Substitutions in a nanobody against a Bacillales monooxygenase

The target is an antibiotic biosynthesis monooxygenase from Bacillales, or possibly one domain of it: MIIIHAKMTIDSTKEAKFLEEMTSLLELSRAEEGNISYDLTKQTDRENEFIMLEIWKDVNAVTAHNTSAHFTAFAEKAKDYLTAPIQINLFEANKLK

The starting binder is a nanobody, numbered sequentially along its chain: QVQLQESGGGLVQAGDSLRLSCTTSGSISSLYGMGWFRQAPGEEREFGASIDVLDATFYADSVKGRFTISRDNAKNTVYLQMNSLKAEDTAVYYCAAAYWPPPGKESLYDYWGQGTQVTVSS

The two are predicted to dock like this:
């Protein structure tokens, strides 16, 4: 099981448009066979910081997601919203509860 | 500051092998998807090979089976091993890096090297 935390820092003037475009990415990513969860969260104590919390079945599921049309379309547009490089942490894990 | 520097280019004969290196500043090669692109004279830059942060590799059809991408994160270096070189492999080869692991699409790469010339004579 693969866990991904992708931290995004967004231009505050573009947050509403960013969140609007996220709707499609969330829906299509959750529909992928290998997706366990795909949740966008916002930091409560740091303005304009978002973290995508992702849980995938295995490495092959992550590769399928990263090459998907919905992810690559989002990645093209994300460059217009980001004010800092994305920080990605990957974990291999077993669910205990 | 992200910096990428290609090396290992040169003049070789058709059928020869050549290994390109891309040295990165800091831990870029371990934190990013990395790729090699190439541009022949008068042509658009095209995808060659890429490796994501999970070591999944992707190749353009024109190089599949002949080229191998790999990385050594301890040396902050990405390699492109090029075997059975052909005249049509003559190009400037660029190393590139992206936060997003979907390799292959030029517009997704944020950082680029200056390029290294590979010339394959018949």
């Amino acid at each position: 099981m693969i866990i991904i935390h992708a931290k995004m820092t967004i231009d505050s003037t573009k947050e509403a448009k960013f969140l609007e475009e996220m709707t499609s990415l969330l829906e299509l990513s959750r529909a992928e066979e290998g997706n366990i969860s795909y949740d966008l969260t916002k930091q409560t104590d740091r303005e304009n910081e978002f973290i995508m919390l992702e849980i995938w079945k295995d490495v092959n599921a992550v590769t399928a997601h990263n090459t998907s049309a919905h992810f690559t379309a989002f990645a093209e547009k994300a460059k217009d919203y980001l004010t800092a490089p994305i920080q990605i942490n990957l974990f291999e894990a077993n669910k205990l509860k | 500051q992200v910096q990428l520097q290609e090396s290992g280019g040169g003049l070789v004969q058709a059928g020869d092998s050549l290994r390109l290196s891309c040295t990165t500043s800091g831990s870029i090669s371990s934190l990013y998807g990395m790729g090699w692109f190439r541009q022949a004279p008068g042509e658009e830059r095209e995808f060659g090979a890429s490796i994501d942060v999970l070591d999944a590799t992707f190749y353009a059809d024109s190089v599949k089976g002949r080229f191998t991408i790999s990385r050594d994160n301890a040396k902050n270096t990405v390699y492109l091993q090029m075997n059975s070189l052909k005249a049509e492999d003559t190009a400037v080869y660029y190393c590139a890096a992206a936060y997003w692991p979907p390799p292959g699409k030029e517009s997704l790469y944020d950082y680029w090297g200056q390029g290294t010339q590979v010339t394959v004579s018949s």

All structures and binding outcomes here are computed predictions, not measurements.

The first mutant carries S107Y and Y109D in CDR3. The binder's Ser107 forms a backbone hydrogen bond with target Lys79, which its Tyr109 only grazes. In the modelled complex, the pair is an affinity-reducing change, and no reliable pose emerges. Added bulk at 107 or a new charge at 109 may disturb the loop, but the effects cannot be separated.

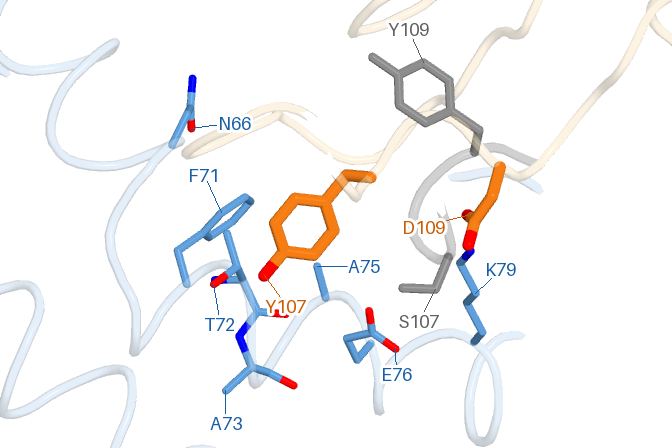
S107Y and Y109D, overlaid on the earlier pose near target Glu76 and Lys79, with old side chains gray, new ones orange and target residues blue. Only one of the repeated predictions is pictured each time, with dashes for its possible hydrogen bonds; the text counts only contacts that most of the models share.

The next mutant combines W100L and P102L in CDR3, where Trp100 rests against target Phe71 and Pro102 against target Thr72. With these in place, the binder is predicted to underperform the running best, still the starting design. Its placement becomes uncertain. Leucine offers neither tryptophan's broad aromatic face nor proline's backbone constraint, and either loss could matter.

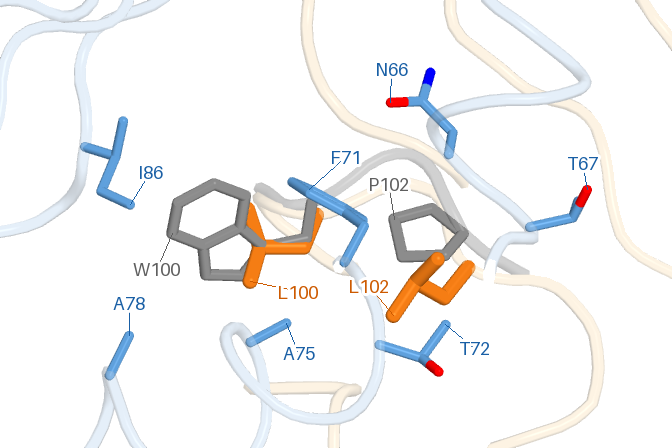
W100L and P102L, overlaid on the earlier pose near target Phe71 and Thr72.

Y99L is then paired with D110R, both in CDR3. The binder's Tyr99 lies against Pro85 and Ile86 in a target loop, and its Asp110 forms a salt bridge with target Lys79. This mutant is predicted to be less able to bind, and the model cannot place it with confidence. Arginine facing a lysine suggests charge repulsion, though Leu99 may also contribute.

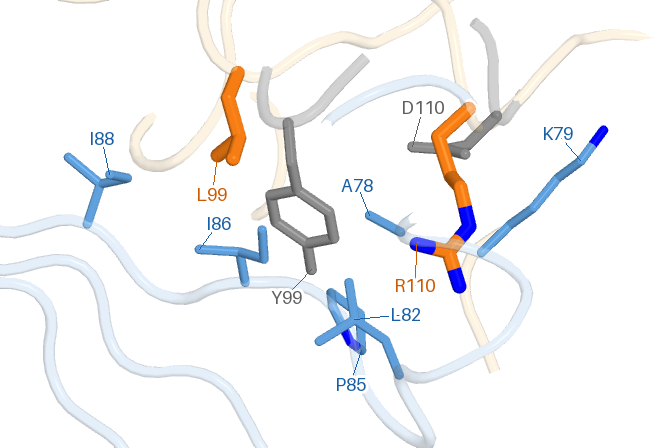
Y99L and D110R with target Lys79, Pro85 and Ile86.

Y99L appears again with M34V in CDR1. The binder's Met34 has no stable target contact, while its Tyr99 meets target Pro85 and Ile86. The prediction is a far better binder, which becomes the running best and carries both substitutions forward. Val34 makes no steady contact either, and Leu99 only brushes target Pro85, Ile86 and Ile88. The gain appears at the binder's Tyr32, which now hydrogen-bonds to target Asn66 and lies against Ile88 and Leu90 on a target strand. Binder Pro102 loses target Thr72, and the Asp110 salt bridge disappears. The smaller side chains may let Tyr32 settle against the target, but neither substitution can take sole credit.

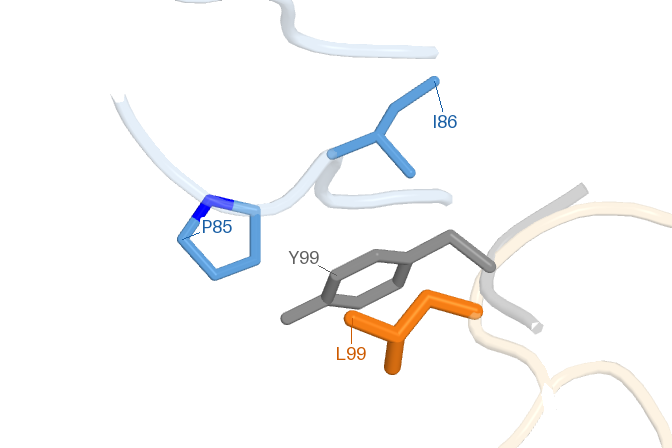
Y99L beside target Pro85 and Ile86.

Y32K comes next, with F58M in CDR2. The binder's Tyr32 bridges target Asn66, Ile88 and Leu90, and its Phe58 covers Thr63 and Thr67 on a target helix. The pair is computed to be a strongly affinity-reducing change. Lys32 touches target Ile88 and hydrogen-bonds to its backbone, but loses Asn66 and Leu90. Met58 only skims target Thr67, which binder Pro103 no longer contacts. Flexible chains probably cover these surfaces less well than rings do.

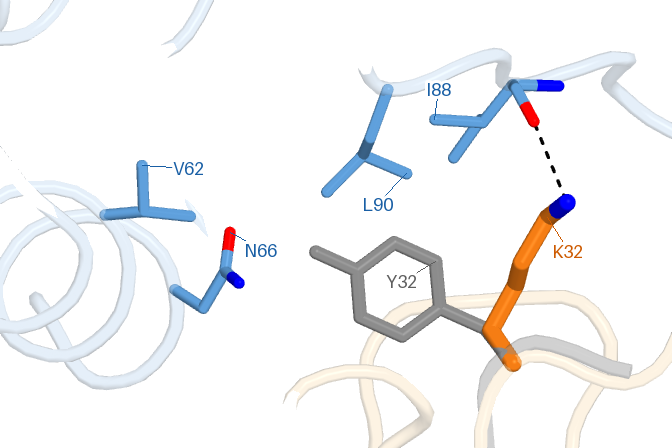
Y32K among target Val62, Asn66, Ile88 and Leu90.

Another mutant joins Y32H to K105D in CDR3. Binder Tyr32 contacts target Asn66, Ile88 and Leu90, while binder Lys105 leans on target Glu76 and forms a salt bridge with it. So altered, the binder is expected to fall far short of the running best. No dependable pose is found. Histidine is shorter and more polar than tyrosine, and aspartate would face a like charge, so both sites may suffer.

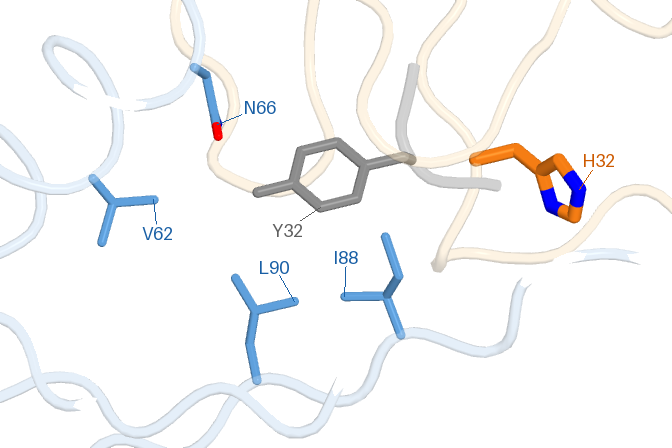
Y32H, overlaid on the earlier pose near target Asn66, Ile88 and Leu90.

L99D and K105R alter two CDR3 residues: Leu99, which lightly touches target Pro85, Ile86 and Ile88, and Lys105, which pairs with target Glu76. The mutant is predicted to be about as able to bind as the running best, and is not carried forward. Asp99 keeps the same light contacts, and Arg105 preserves the salt bridge. Binder Val53 gains contact with target Leu90, and binder Asp110 pairs again with target Lys79. Apparently either basic residue can serve at 105, and position 99 need not be hydrophobic.

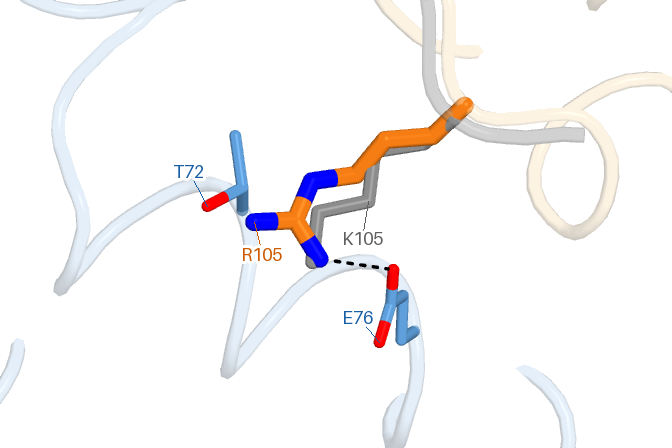
K105R with target Thr72 and Glu76.

Y32N and K105L replace the binder's tyrosine at target Asn66, Ile88 and Leu90 and its lysine at target Glu76. The model indicates a much poorer binder than the running best, with no trustworthy pose. Asparagine can form hydrogen bonds but lacks the ring's reach and surface, and leucine cannot form a salt bridge. Either shortcoming could contribute.

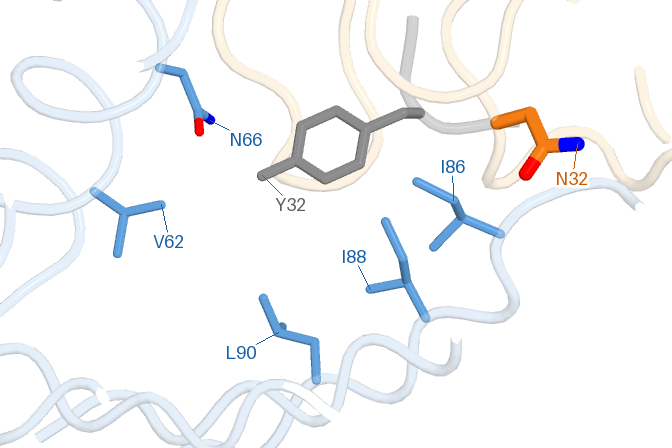
Y32N near target Asn66, Ile88 and Leu90.

L99F and L108F put two rings into CDR3. The binder's Leu99 grazes target Pro85, Ile86 and Ile88, and its Leu108 sits on the helical target residues Ala75 and Glu76. Together they are predicted to reduce affinity sharply. The pose shifts: Phe99 presses against target Ile86, Gln87 and Ile88, Phe108 adds target Thr72, and binder Trp100 gains target Ile4, Val62 and Asn66. Binder Tyr32, however, loses its hydrogen bond and hydrophobic contacts. The extra bulk seems to buy new contacts at the cost of more valuable ones.

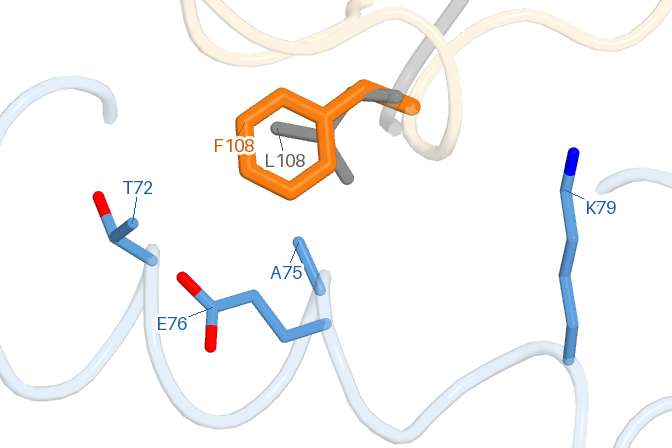
L108F with target Thr72, Ala75, Glu76 and Lys79.

The following mutant carries D52G in CDR2 and P101L in CDR3. Binder Asp52 is in slight contact with target Asn66, and binder Pro101 nestles against target Asn66 and Phe71. With both substitutions, the binder performs far below the running best in the prediction and has no well-defined pose. Introducing glycine and removing proline both free the backbone, which may loosen the loops around target Asn66.

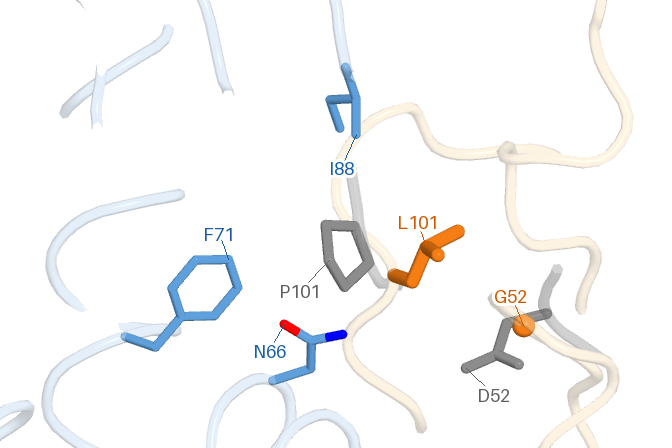
P101L and D52G near target Asn66, Phe71 and Ile88.

L99F is next combined with L108R. The original leucines lie, respectively, at the edge of target Pro85, Ile86 and Ile88 and against target Ala75 and Glu76. The pair is expected to leave the binder less able to bind. Arg108 keeps both neighbors, adding a hydrogen bond to the target's Ala75 backbone and a salt bridge with its Glu76. Phe99 only brushes target Ile86 and Ile88. Binder Val53 gains target Leu90, while binder Pro103 loses target Thr67. These contacts do not readily explain the decline, although both mutants with Phe99 fare poorly.

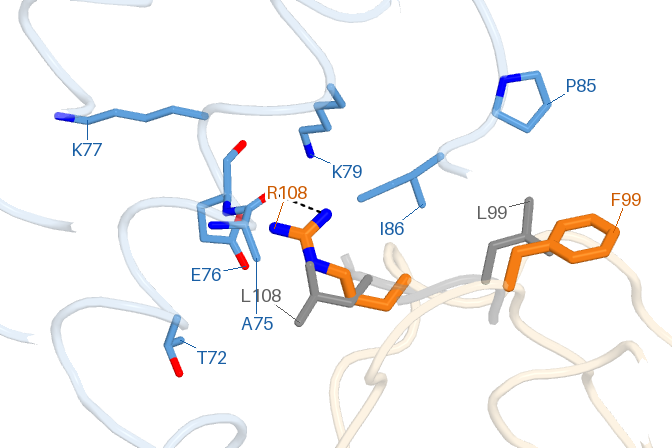
L108R and L99F with target Ala75, Glu76, Pro85 and Ile86.

F58Y and L108D change the binder's Phe58, on target Thr63 and Thr67, and its Leu108, on target Ala75 and Glu76. The computed result is a far poorer binder. It adopts a different pose, in which neither new residue has a lasting target contact. Repulsion between Asp108 and target Glu76 is a plausible cause, though the added hydroxyl at 58 cannot be excluded.

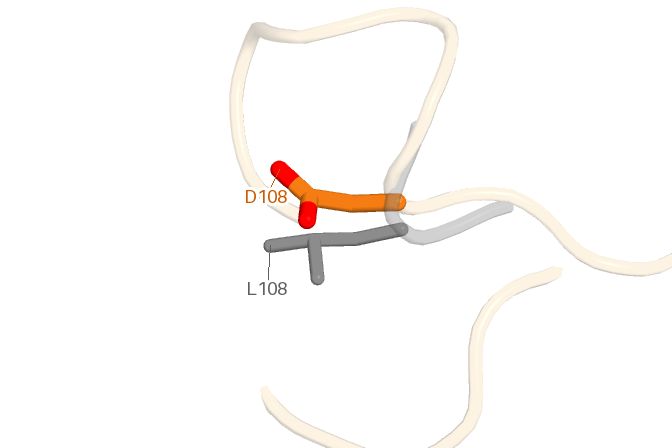
Close-up of L108D in the binder.

P103G and L108I both fall in CDR3, where Pro103 rests on target Thr67 and Leu108 on target Ala75 and Glu76. In the modelled complex this is an affinity-enhancing change, and both substitutions pass into the new running best. Gly103 has no stable target contact, and Ile108 keeps only target Ala75. Binder Asp110 regains its salt bridge with target Lys79, while binder Phe58 loses target Thr63 and binder Ser107 loses a hydrogen bond to target Glu76. Glycine's flexibility or isoleucine's branching may let the loop sit more comfortably, but the contacts alone do not account for the gain.

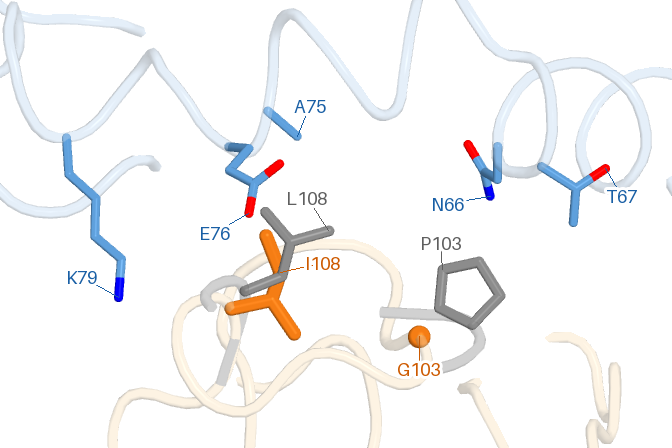
L108I and P103G with target Thr67, Ala75, Glu76 and Lys79.

On this background, Y32H is tested with D110A. Binder Tyr32 still holds target Asn66, Ile88 and Leu90, and binder Asp110 pairs with target Lys79. The mutant is predicted to underperform the running best by a wide margin, and its pose is unresolved. Since an earlier running best managed without that salt bridge, losing the tyrosine is the likelier cause.

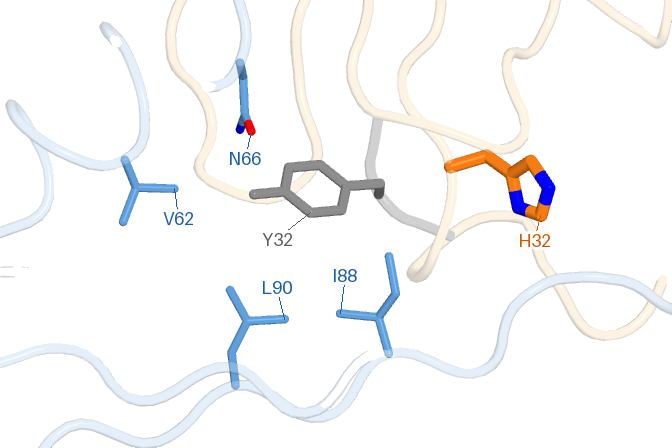
Y32H near target Val62, Asn66, Ile88 and Leu90.

Y32D is paired with L54F in CDR2. Beside the Tyr32 site at target Asn66, Ile88 and Leu90, the binder's Leu54 occupies a hydrophobic patch of target Val59, Val62 and Leu90. The substitutions are expected to leave the binder much less able to bind. Phe54 retains that patch, but Asp32 makes no consistent contact, and binder Lys105 no longer lies against target Glu76. A short, charged side chain probably suits the largely nonpolar site at 32 poorly.

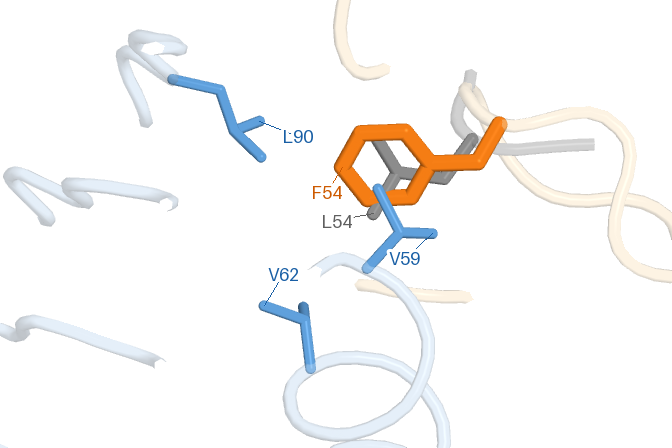
L54F with target Val59, Val62 and Leu90.

F58T and S107H replace the binder's Phe58, now touching only target Thr67, and its Ser107, which has a backbone hydrogen bond to target Lys79. The prediction is a binder on par with the running best, and neither substitution is kept. Thr58 has no steady target contact, while His107 preserves the hydrogen bond and adds contact with target Glu76. Either the ring at 58 matters little here, or a gain at 107 offsets its loss.

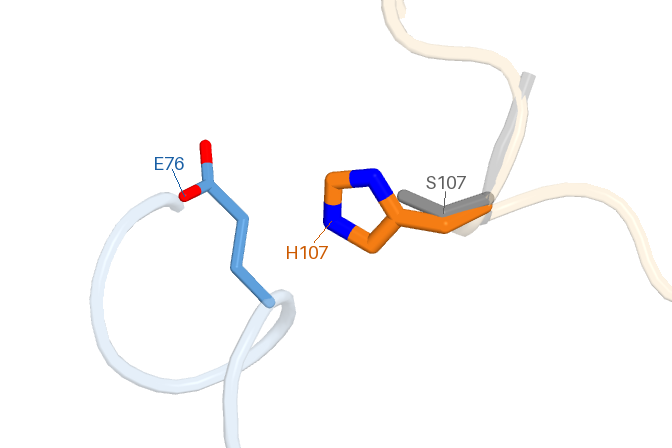
S107H beside target Glu76.

Y32N is then joined by A56I in CDR2. Binder Tyr32 spans target Asn66, Ile88 and Leu90, and binder Ala56 sits against target Thr63. The pair is modelled as a severely affinity-reducing change, and no convincing pose results. Isoleucine might crowd the target helix, but the earlier Asn32 mutant fares similarly without it.

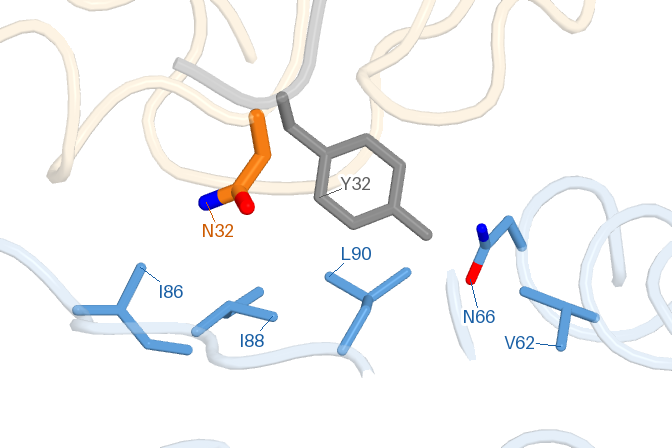
Y32N near target Val62, Asn66, Ile86, Ile88 and Leu90.

Y32F and I108V are conservative substitutions, removing the hydroxyl from the binder's ring at target Asn66, Ile88 and Leu90, and a methyl group from its side chain at target Ala75. With them, the binder is predicted to trail the running best badly, and it cannot be placed reliably. Phenylalanine cannot supply the hydrogen bond to target Asn66, which suggests that the ring alone is insufficient, though Val108 may share responsibility.

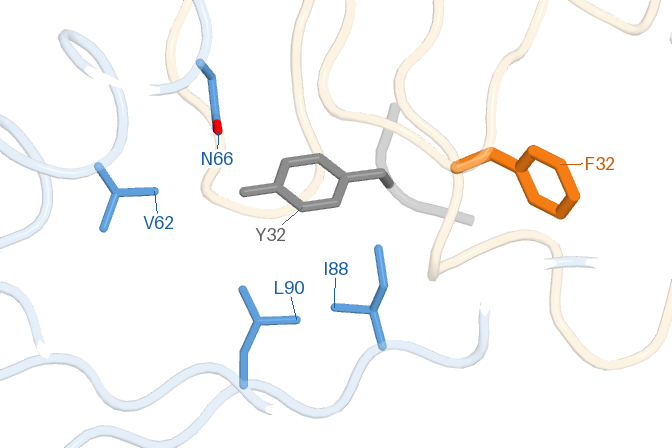
Y32F near target Val62, Asn66, Ile88 and Leu90.

Y32H is also combined with I108F, again changing the binder's contacts with target Asn66, Ile88 and Leu90 and with target Ala75. This mutant is predicted to be far less able to bind. His32 retains only target Leu90, while Phe108 touches target Ala75 and Glu76. Histidine seems too short to span the tyrosine's site, and the broader contact at 108 does not compensate.

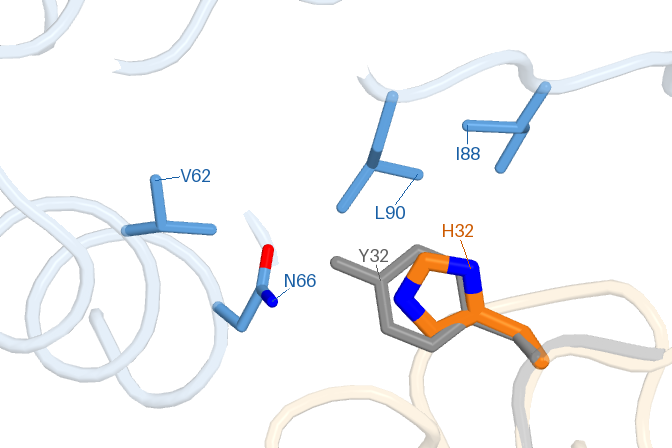
Y32H among target Val62, Asn66, Ile88 and Leu90.

The best design overall carries M34V, Y99L, P103G and L108I. It has a confidently modelled interface and is predicted to bind far better than the starting nanobody: QVQLQESGGGLVQAGDSLRLSCTTSGSISSLYGVGWFRQAPGEEREFGASIDVLDATFYADSVKGRFTISRDNAKNTVYLQMNSLKAEDTAVYYCAAALWPPGGKESIYDYWGQGTQVTVSS

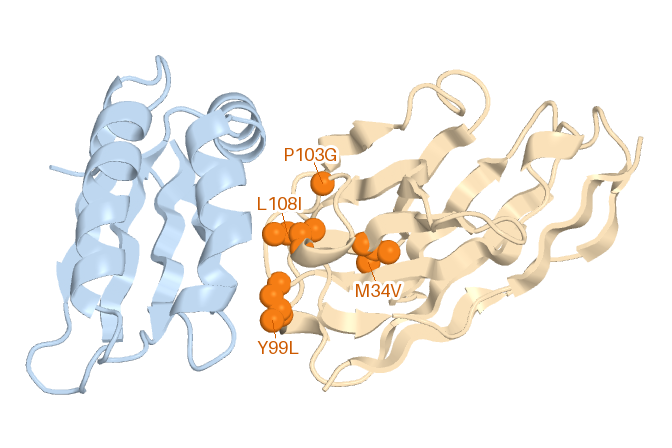
The final complex, with the target pale blue, the binder pale orange and the side chains that differ from the start as orange spheres.

For this target, the predictions favor above all a tyrosine at binder position 32, with its hydroxyl-bearing ring reaching target Asn66, Ile88 and Leu90. Every mutant replacing it does far worse, although each also carries a second substitution. Hydrophobic residues surround it: binder Leu54 covers target Val59, Val62 and Leu90, binder Pro101 meets target Asn66 and Phe71, and binder Trp100 lies against target Phe71, Phe74, Ala75, Ala78 and Ile86.

At the charged edge of the site, the models favor lysine or arginine at binder 105 opposite target Glu76, aspartate at 110 opposite target Lys79, and isoleucine at 108 over target Ala75. Valine at 34 and glycine at 103 belong to the best design despite making no steady contact, and positions 58 and 107 allow some variation. The predictions argue against replacing Tyr32, placing rings at 99 or 108, removing the prolines at 101 and 102, and setting like charges opposite target Glu76 or Lys79.